# Side-chain replacements in a minibinder against a Halomonas thioesterase domain-containing protein

The target was a thioesterase domain-containing protein from an unclassified Halomonas.

Target sequence: MAVNLNINYRLAAVAGDDLEVQTRLAELGSRSARMHQEIRRVRDDKLVVDADLTFVLLDVKANRPLAIDGELRTLLEPLVLEG

Starting sequence of the 68-residue minibinder: MSEFVIFKLRLRANGASSRDELEEVVEEYKREFFKELKKMFPNNPDILAAFLKPIYETLRQMLFGEVE

Predicted starting complex, target first:
């Protein structure tokens, strides 16, 4: 479930070009995650658009926040963006 | 460690000049992202569902400039 979304449009529409989508896990909370996504134009590596999405992980069956702990947290933490 | 991309997917949007062509790009991303998530979390189907939808919907908005 999305909690916050911030999108930055940097270049006008890009017709006919190959694109590269980069998805990064930027932050990992106890029941939430923040993802950063970038779309770059392949031919010159210019940033076309980027977005920061914060969302709560939901247990679909229980309709409750899914805790990110134990083995799941161990799997996800190495993916968090360092920097 | 100057560049730290946890998950990277290259999409071919060659000739993408219409909404229909961009929809194909989004579907390709969804398919490839799902495959990567299955590799990372083969025993966690709830995590696949929880991650896929919000990320995929965000990608659609980034490409189309509108909220679904």
């Amino acid at each position: 479930m999305a909690v916050n979304l911030n999108i930055n449009y940097r270049l006008a529409a890009v017709a006919g070009d190959d694109l590269e989508v980069q998805t990064r896990l930027a932050e990992l909370g106890s029941r939430s995650a923040r993802m950063h996504q970038e779309i770059r134009r392949v031919r010159d590596d210019k940033l076309v658009v980027d977005a920061d999405l914060t969302f709560v992980l939901l247990d679909v069956k229980a309709n409750r926040p899914l805790a990110i702990d134990g083995e799941l947290r161990t799997l996800l933490e190495p993916l968090v963006l360092e920097g | 460690m100057s560049e730290f991309v946890i998950f990277k997917l290259r999409l071919r949007a060659n000739g993408a000049s219409s909404r229909d062509e961009l929809e194909e790009v989004v579907e390709e991303y969804k398919r490839e992202f799902f495959k990567e998530l299955k590799k990372m979390f083969p025993n966690n189907p709830d995590i696949l569902a929880a991650f896929l939808k919000p990320i995929y919907e965000t990608l659609r908005q980034m490409l189309f400039g509108e909220v679904e």

All structures and binding effects described here were predicted computationally, and none was measured in an experiment.

## The paired strand and the first helix

Round 1 changed binder Leu9 to Phe, and the predicted verdict on binding was favorable. Leu9, in the binder's strand, had formed a backbone hydrogen bond with target Val21. Phe9 kept that bond and also rested against the valine, suggesting that the larger ring covered this nonpolar spot more fully. Nearby, binder Ile6 and Phe33 gained contact with target Thr23. The variant became the incumbent, the best design so far and the base for further replacements.

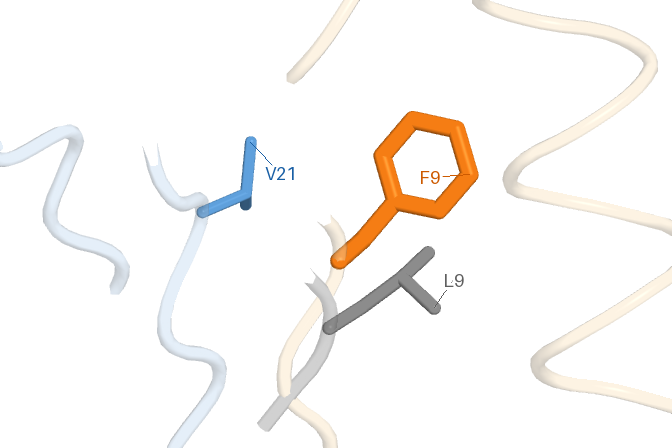
Binder Leu9 to Phe beside target Val21, with the old side chain in gray, the new one in orange and the target in blue. These views use one predicted model apiece and draw its polar contacts as dashes; the text follows the consensus of the predictions, so the two can differ.

In round 2, the computed outcome of binder Phe7 to Ser for engagement of the target was a large loss. Both residues made the same backbone hydrogen bond with target Thr23, so their direct contacts did not explain the result. Neighboring binder Ile6 changed partners, and binder Ile55 lost its backbone bond to target Gln37. A hydrophobic side chain at position 7 may have supported the binder's own fold in a way that a small, polar serine could not. Phe7 was retained.

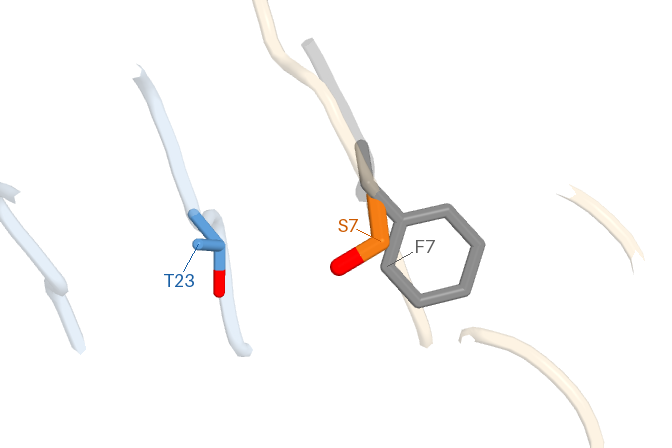
Binder Phe7 to Ser, shown with target Thr23.

Round 3 combined binder Lys8 to Arg with Tyr29 to Phe, a change predicted to be neutral for binding. On the strand, Arg8 stayed against target Glu20 and added a salt bridge to it. In the first helix, Phe29 still touched target Val21 but, lacking the hydroxyl, gave up hydrogen bonds to target Thr23 and Gln37. The two effects may have been small or may have cancelled. Neither replacement was kept.

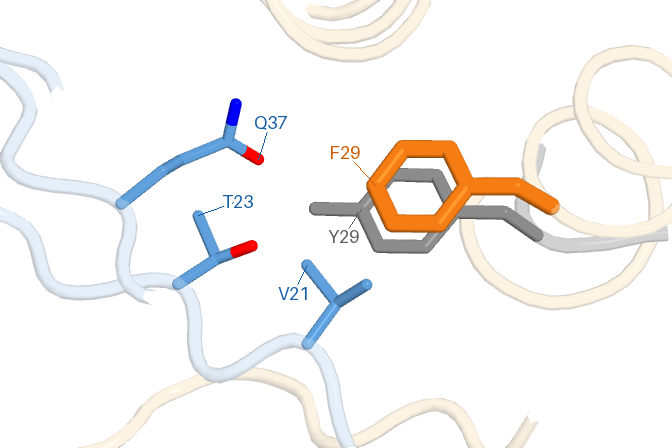
Binder Tyr29 to Phe, with target Val21, Thr23 and Gln37.

## The end of the second helix

With binder Gly65 to Trp in place in round 4, the design roughly matched the incumbent in predicted binding. Glycine had only grazed target Tyr9, whereas tryptophan lay against target Tyr9, Ala13, Leu19 and Val49. The broader nonpolar contact brought no evident benefit, and the replacement was set aside.

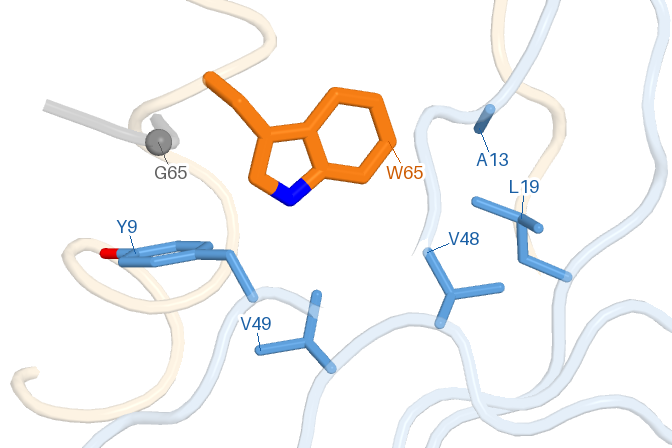
Binder Gly65 to Trp among target Tyr9, Ala13, Leu19, Val48 and Val49.

Round 5 tested binder Gly65 to Glu; relative to the incumbent, modelled binding deteriorated. Glu65 reached target Tyr9, but probably at the cost of bringing a charge near a largely nonpolar patch. Contacts also shifted at the binder's N-terminal end, where Phe4 replaced Ile6 in a backbone bond with target Thr23. Gly65 stayed.

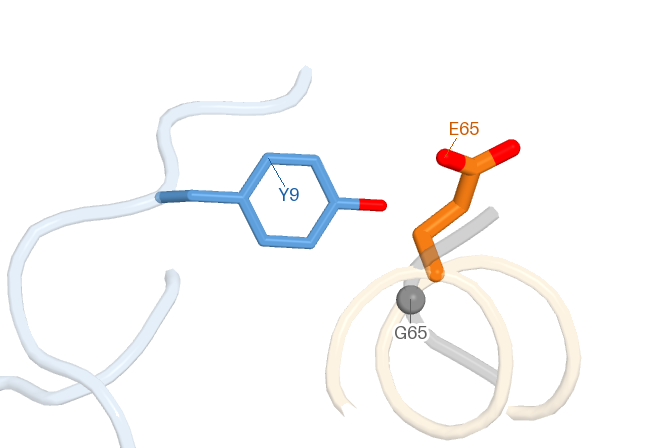
Binder Gly65 to Glu next to target Tyr9.

## The surface around target Val21 and the adjoining loops

Round 6 paired binder Leu11 to Phe with Ile55 to Ala, and the computed verdict was favorable. Phe11 preserved the strand's backbone bond and packing with target Leu19 and extended to target Val21 and Ile39. Ala55, in the second helix, lost touch with target Phe55 but kept its contact with target Met35 and its backbone bond to target Gln37. Fuller coverage of the aliphatic cluster by Phe11 was a plausible cause, although neither replacement was tested alone. Both entered the incumbent.

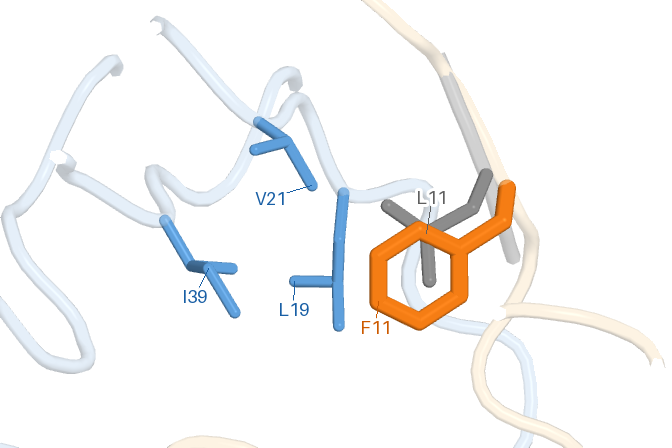
Binder Leu11 to Phe, with target Leu19, Val21 and Ile39.

In round 7, the predicted outcome of binder Asn14 to Val together with Tyr29 to Ser was a large loss of engagement. Loop position 14 only brushed target Ala15 with either side chain. Ser29, however, made no lasting contact with the target, whereas tyrosine had leaned on Val21 and hydrogen-bonded to Thr23 and Gln37. Removal of the ring was therefore the likelier cause, though it was not isolated. The pair was discarded.

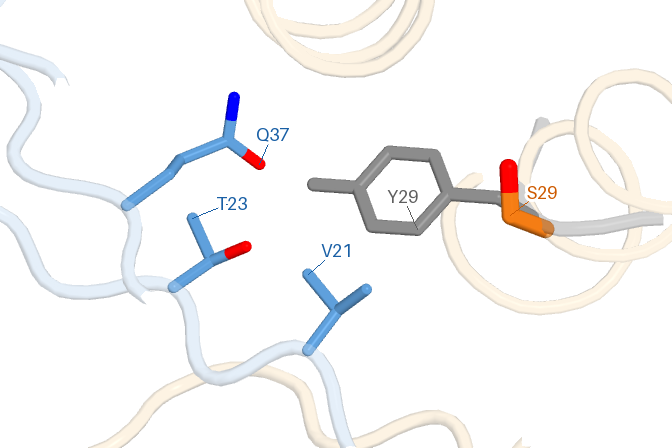
Binder Tyr29 to Ser, with target Val21, Thr23 and Gln37.

The round 8 change, binder Val5 to Asp with Pro54 to Ala, was neutral for modelled binding. Asp5, in the N-terminal loop, remained against target Gln22 and Arg24 and formed a salt bridge with the arginine. Ala54 met target Phe55 as the proline had. Surface salt bridges often repay little more than the cost of displacing water, which may have applied here. The incumbent was unchanged.

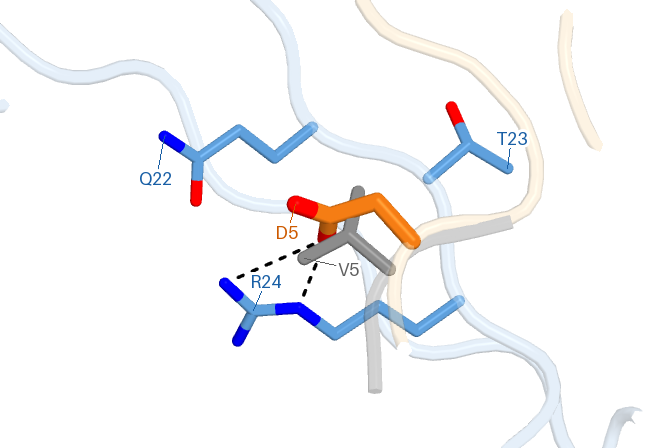
Binder Val5 to Asp alongside target Gln22, Thr23 and Arg24.

With binder Leu59 to Val in round 9, the design was predicted to perform about as well as the incumbent. Leucine had reached from the second helix to target Val21 and Ile39, while the shorter valine only skimmed target Val21 and Gln37. Binder Leu63 picked up contact with target Ile39, perhaps compensating. Valine was not adopted.

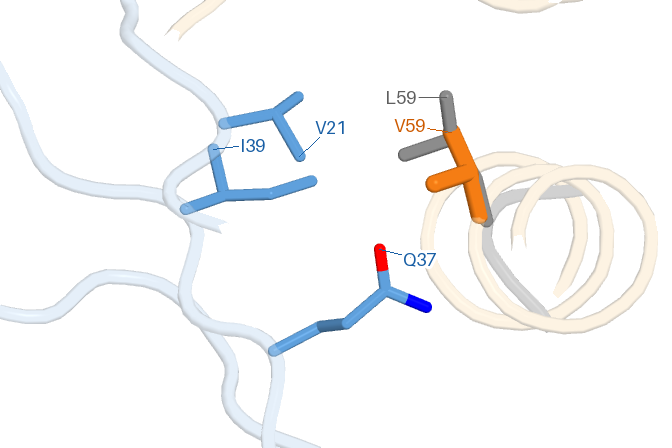
Binder Leu59 to Val, with target Val21, Gln37 and Ile39.

## The edges of the interface

Round 10 introduced binder Glu3 to Ser; against the incumbent, computed binding persisted essentially unchanged. This loop position exchanged a marginal contact with target Leu81 for a closer one with target Arg24, while binder Ser2 lost its backbone hydrogen bond to that arginine. The N-terminal loop appeared able to trade partners at little cost. Glu3 was retained.

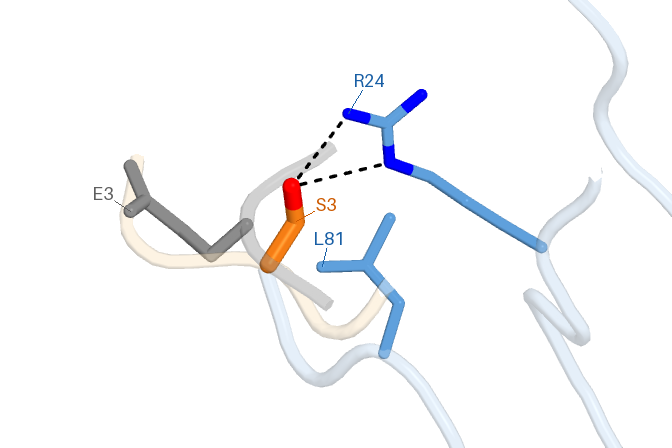
Binder Glu3 to Ser, shown with target Arg24 and Leu81.

For binder Phe4 to Lys with Tyr29 to Phe, in round 11, the predicted verdict was neutral. Phe4 had rested on target Leu79, and Lys4 lay along target Val80 and Leu81 instead. Phe29 again kept contact with target Val21 without the tyrosine's hydrogen bonds, and binder Phe33 drew away from target Thr23. Taken with rounds 3 and 7, this suggested that the ring at position 29 mattered more than its hydroxyl. Neither replacement was carried forward.

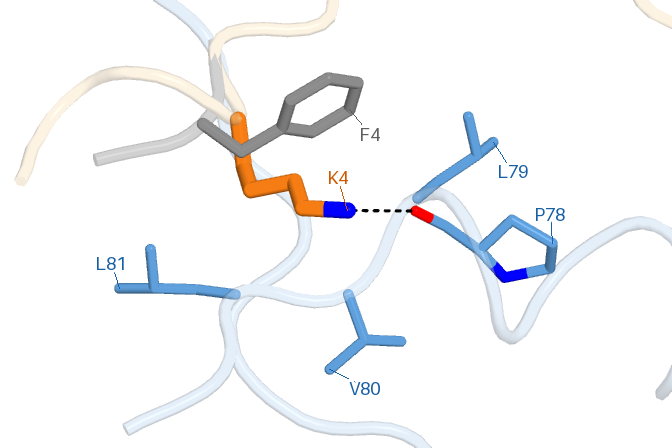
Binder Phe4 to Lys near target Pro78, Leu79, Val80 and Leu81.

In round 12, the modelled outcome of binder Gln61 to Glu was no appreciable change in engagement. Gln61, in the second helix, had made a backbone hydrogen bond with target Tyr9, whereas Glu61 touched target Leu5 instead. That bond thus seemed dispensable, or at least replaceable. The incumbent kept Gln61.

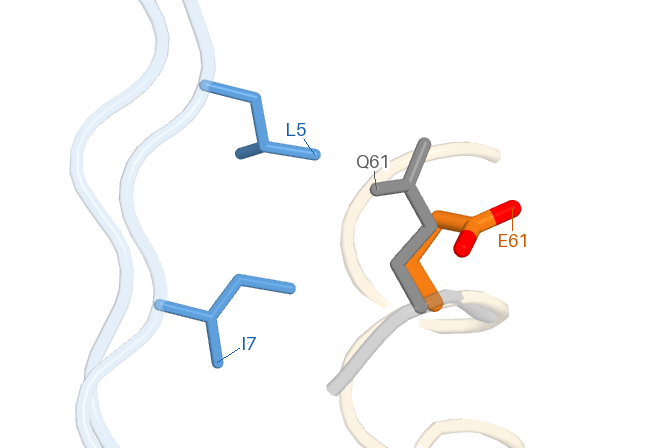
Binder Gln61 to Glu, with target Leu5 and Ile7.

Round 13 changed binder Ala13 to Lys and Pro54 to Leu, which together were neutral for predicted binding. Lys13 kept backbone bonds to target Gly16 and Asp17, but its packing moved from target Asp17 and Leu19 to the target's Ala13, Val14 and Ala15. Leu54 touched target Leu53 as well as Phe55. These additions may have been offset elsewhere, since binder Phe11 parted from target Ile39 and binder Phe41 from target Leu79. The pair was not kept.

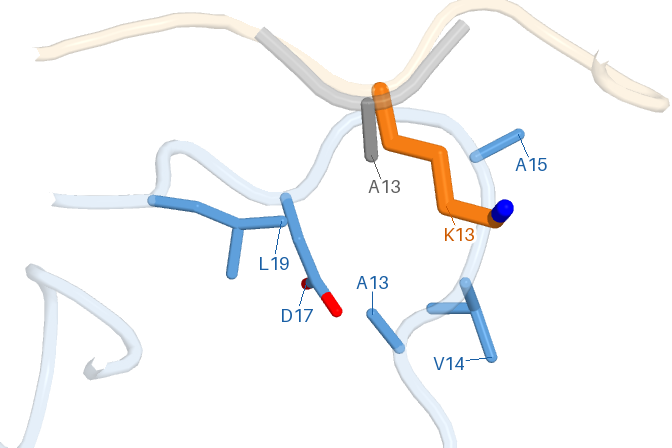
Binder Ala13 to Lys beside target Ala13, Val14, Ala15, Asp17 and Leu19.

## The patch around target Val49

With binder Glu66 to Leu in place in round 14, the design outperformed the incumbent in predicted binding. The glutamate, at the end of the second helix, had found no stable partner on the target. Leucine settled against target Tyr9, Val48 and Val49, probably burying nonpolar surface that a carboxylate was poorly suited to cover. Because it was made alone, this replacement could be credited with the gain, and it was carried forward.

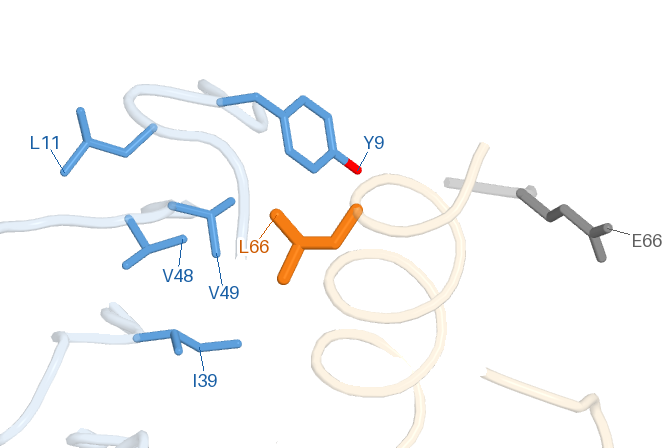
Binder Glu66 to Leu, with the old binder superposed on the new pose, among target Tyr9, Leu11, Ile39, Val48 and Val49.

Round 15 tested binder Ala49 to Met with Met62 to Trp; relative to the incumbent, computed binding deteriorated sharply. Both sites lay in the second helix. Met49 lost the alanine's contact with target Val60. Met62 had nestled among target Ile7, Gln37, Glu38, Ile39, Val49, Asp50 and Ala51; of these, Trp62 kept only Ile39 and Val49, turning toward target Tyr9, Ala13 and Leu19. The rigid indole probably could not fit where the flexible methionine had, although position 49 may have shared the cost. Both replacements were dropped.

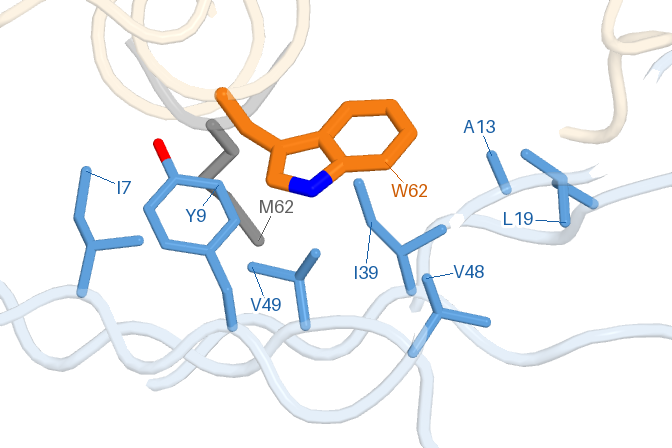
Binder Met62 to Trp, with target Ile7, Tyr9, Ala13, Leu19, Ile39, Val48 and Val49.

## The target's edge strand and its neighbors

For binder Tyr29 to Trp, in round 16, the predicted verdict was unfavorable. Trp29 still met target Val21 but made no hydrogen bonds to target Thr23 or Gln37, and binder Phe33 lost contact with that threonine. The same losses had been tolerated with Phe29 in round 11, so the size or shape of the indole was the more likely problem. Tyr29 remained.

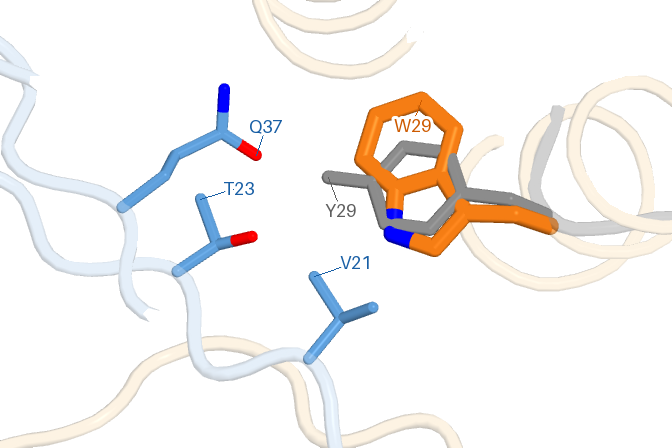
Binder Tyr29 to Trp, with target Val21, Thr23 and Gln37.

In round 17, the computed outcome of binder Phe7 to Leu with Leu59 to Phe was improved engagement. Leu7 maintained the backbone bond to target Thr23 and, unlike the earlier serine, kept the position hydrophobic. In the incumbent, Leu59 had touched only target Val21, whereas Phe59 spanned target Val21 and Ile39. Along the strand, binder Lys8, Phe11 and Arg12 gained contacts with target Gln22, Glu20 and Asp18, respectively. Better filling by Phe59 may have contributed, but the two effects could not be separated. Both replacements joined the incumbent.

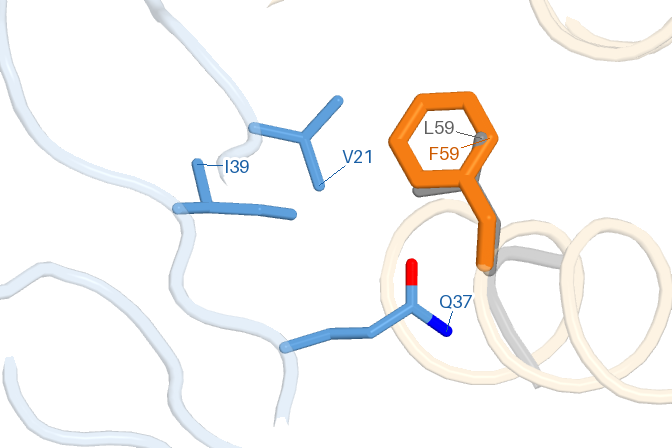
Binder Leu59 to Phe, with target Val21, Gln37 and Ile39.

The round 18 change, binder Ser2 to Lys with Arg10 to Glu, was predicted to hurt binding. Lys2 lost the serine's backbone hydrogen bond to target Glu82 and scarcely reached target Leu81. On the strand, Glu10 still lay against target Glu20 and Val42, but the salt bridge to Glu20 gave way to a negative charge close to both target Asp18 and Glu20. Repulsion was the likelier cause, though a contribution from position 2 could not be excluded. The incumbent was retained.

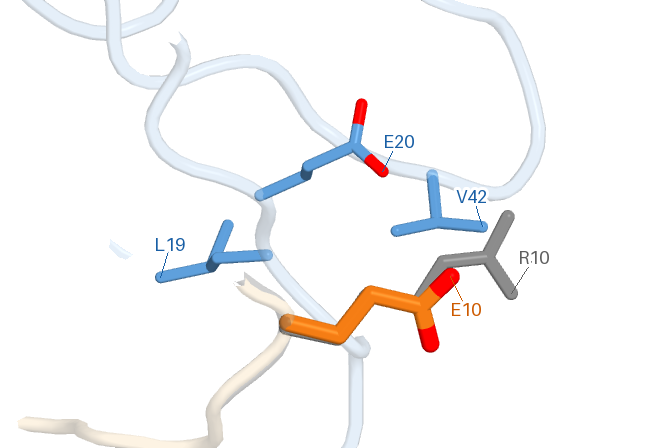
Binder Arg10 to Glu, with target Leu19, Glu20 and Val42.

## The interface as a whole

The best design came from round 17 and was predicted to bind far better than the start. It carried Phe7 to Leu, Leu9 to Phe, Leu11 to Phe, Ile55 to Ala, Leu59 to Phe and Glu66 to Leu.

Final sequence: MSEFVILKFRFRANGASSRDELEEVVEEYKREFFKELKKMFPNNPDILAAFLKPAYETFRQMLFGLVE

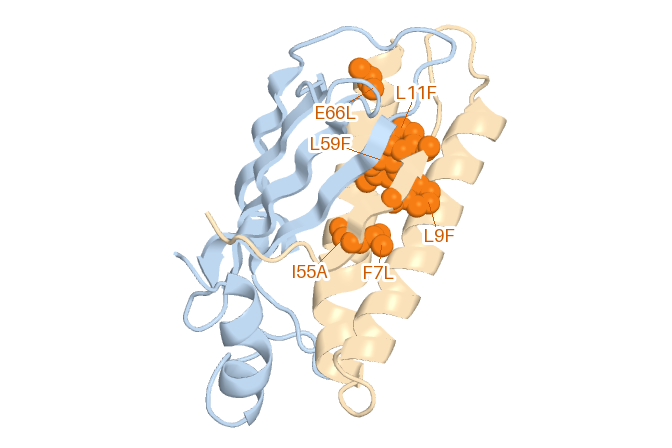
The whole final complex, with the target in pale blue, the binder in pale orange and the side chains that differ from the start as orange spheres.

The predictions favored a binder that paired its strand with the backbone of target Leu19, Val21 and Thr23 and covered the adjacent nonpolar surface. Phenylalanines at binder positions 9, 11 and 59 converged on target Val21, with the latter two also reaching target Ile39, although only Phe9 was tested alone. Position 29 was best served by a single six-membered aromatic ring, position 7 by a hydrophobic residue, and position 10 by a positive charge facing target Glu20.

Along the second helix, the predictions favored a flexible methionine at position 62 and a leucine at position 66 against target Val48 and Val49, while alanine sufficed at position 55. Binder Phe41, Ile47 and Phe51 covered a further hydrophobic area around target Leu76, but were never varied.

The features to avoid, on this computed evidence, were serine at binder position 7, tryptophan at 29 and glutamate at 65, and probably also serine at 29, tryptophan at 62 and glutamate at 10, each of which was seen only in a pair. Designs with new salt bridges at positions 5 and 8, or extra bulk at 13, 54 and 65, showed no clear gain. Every predicted improvement included a hydrophobic side chain that reached more of the target's nonpolar surface while the strand pairing stayed in place.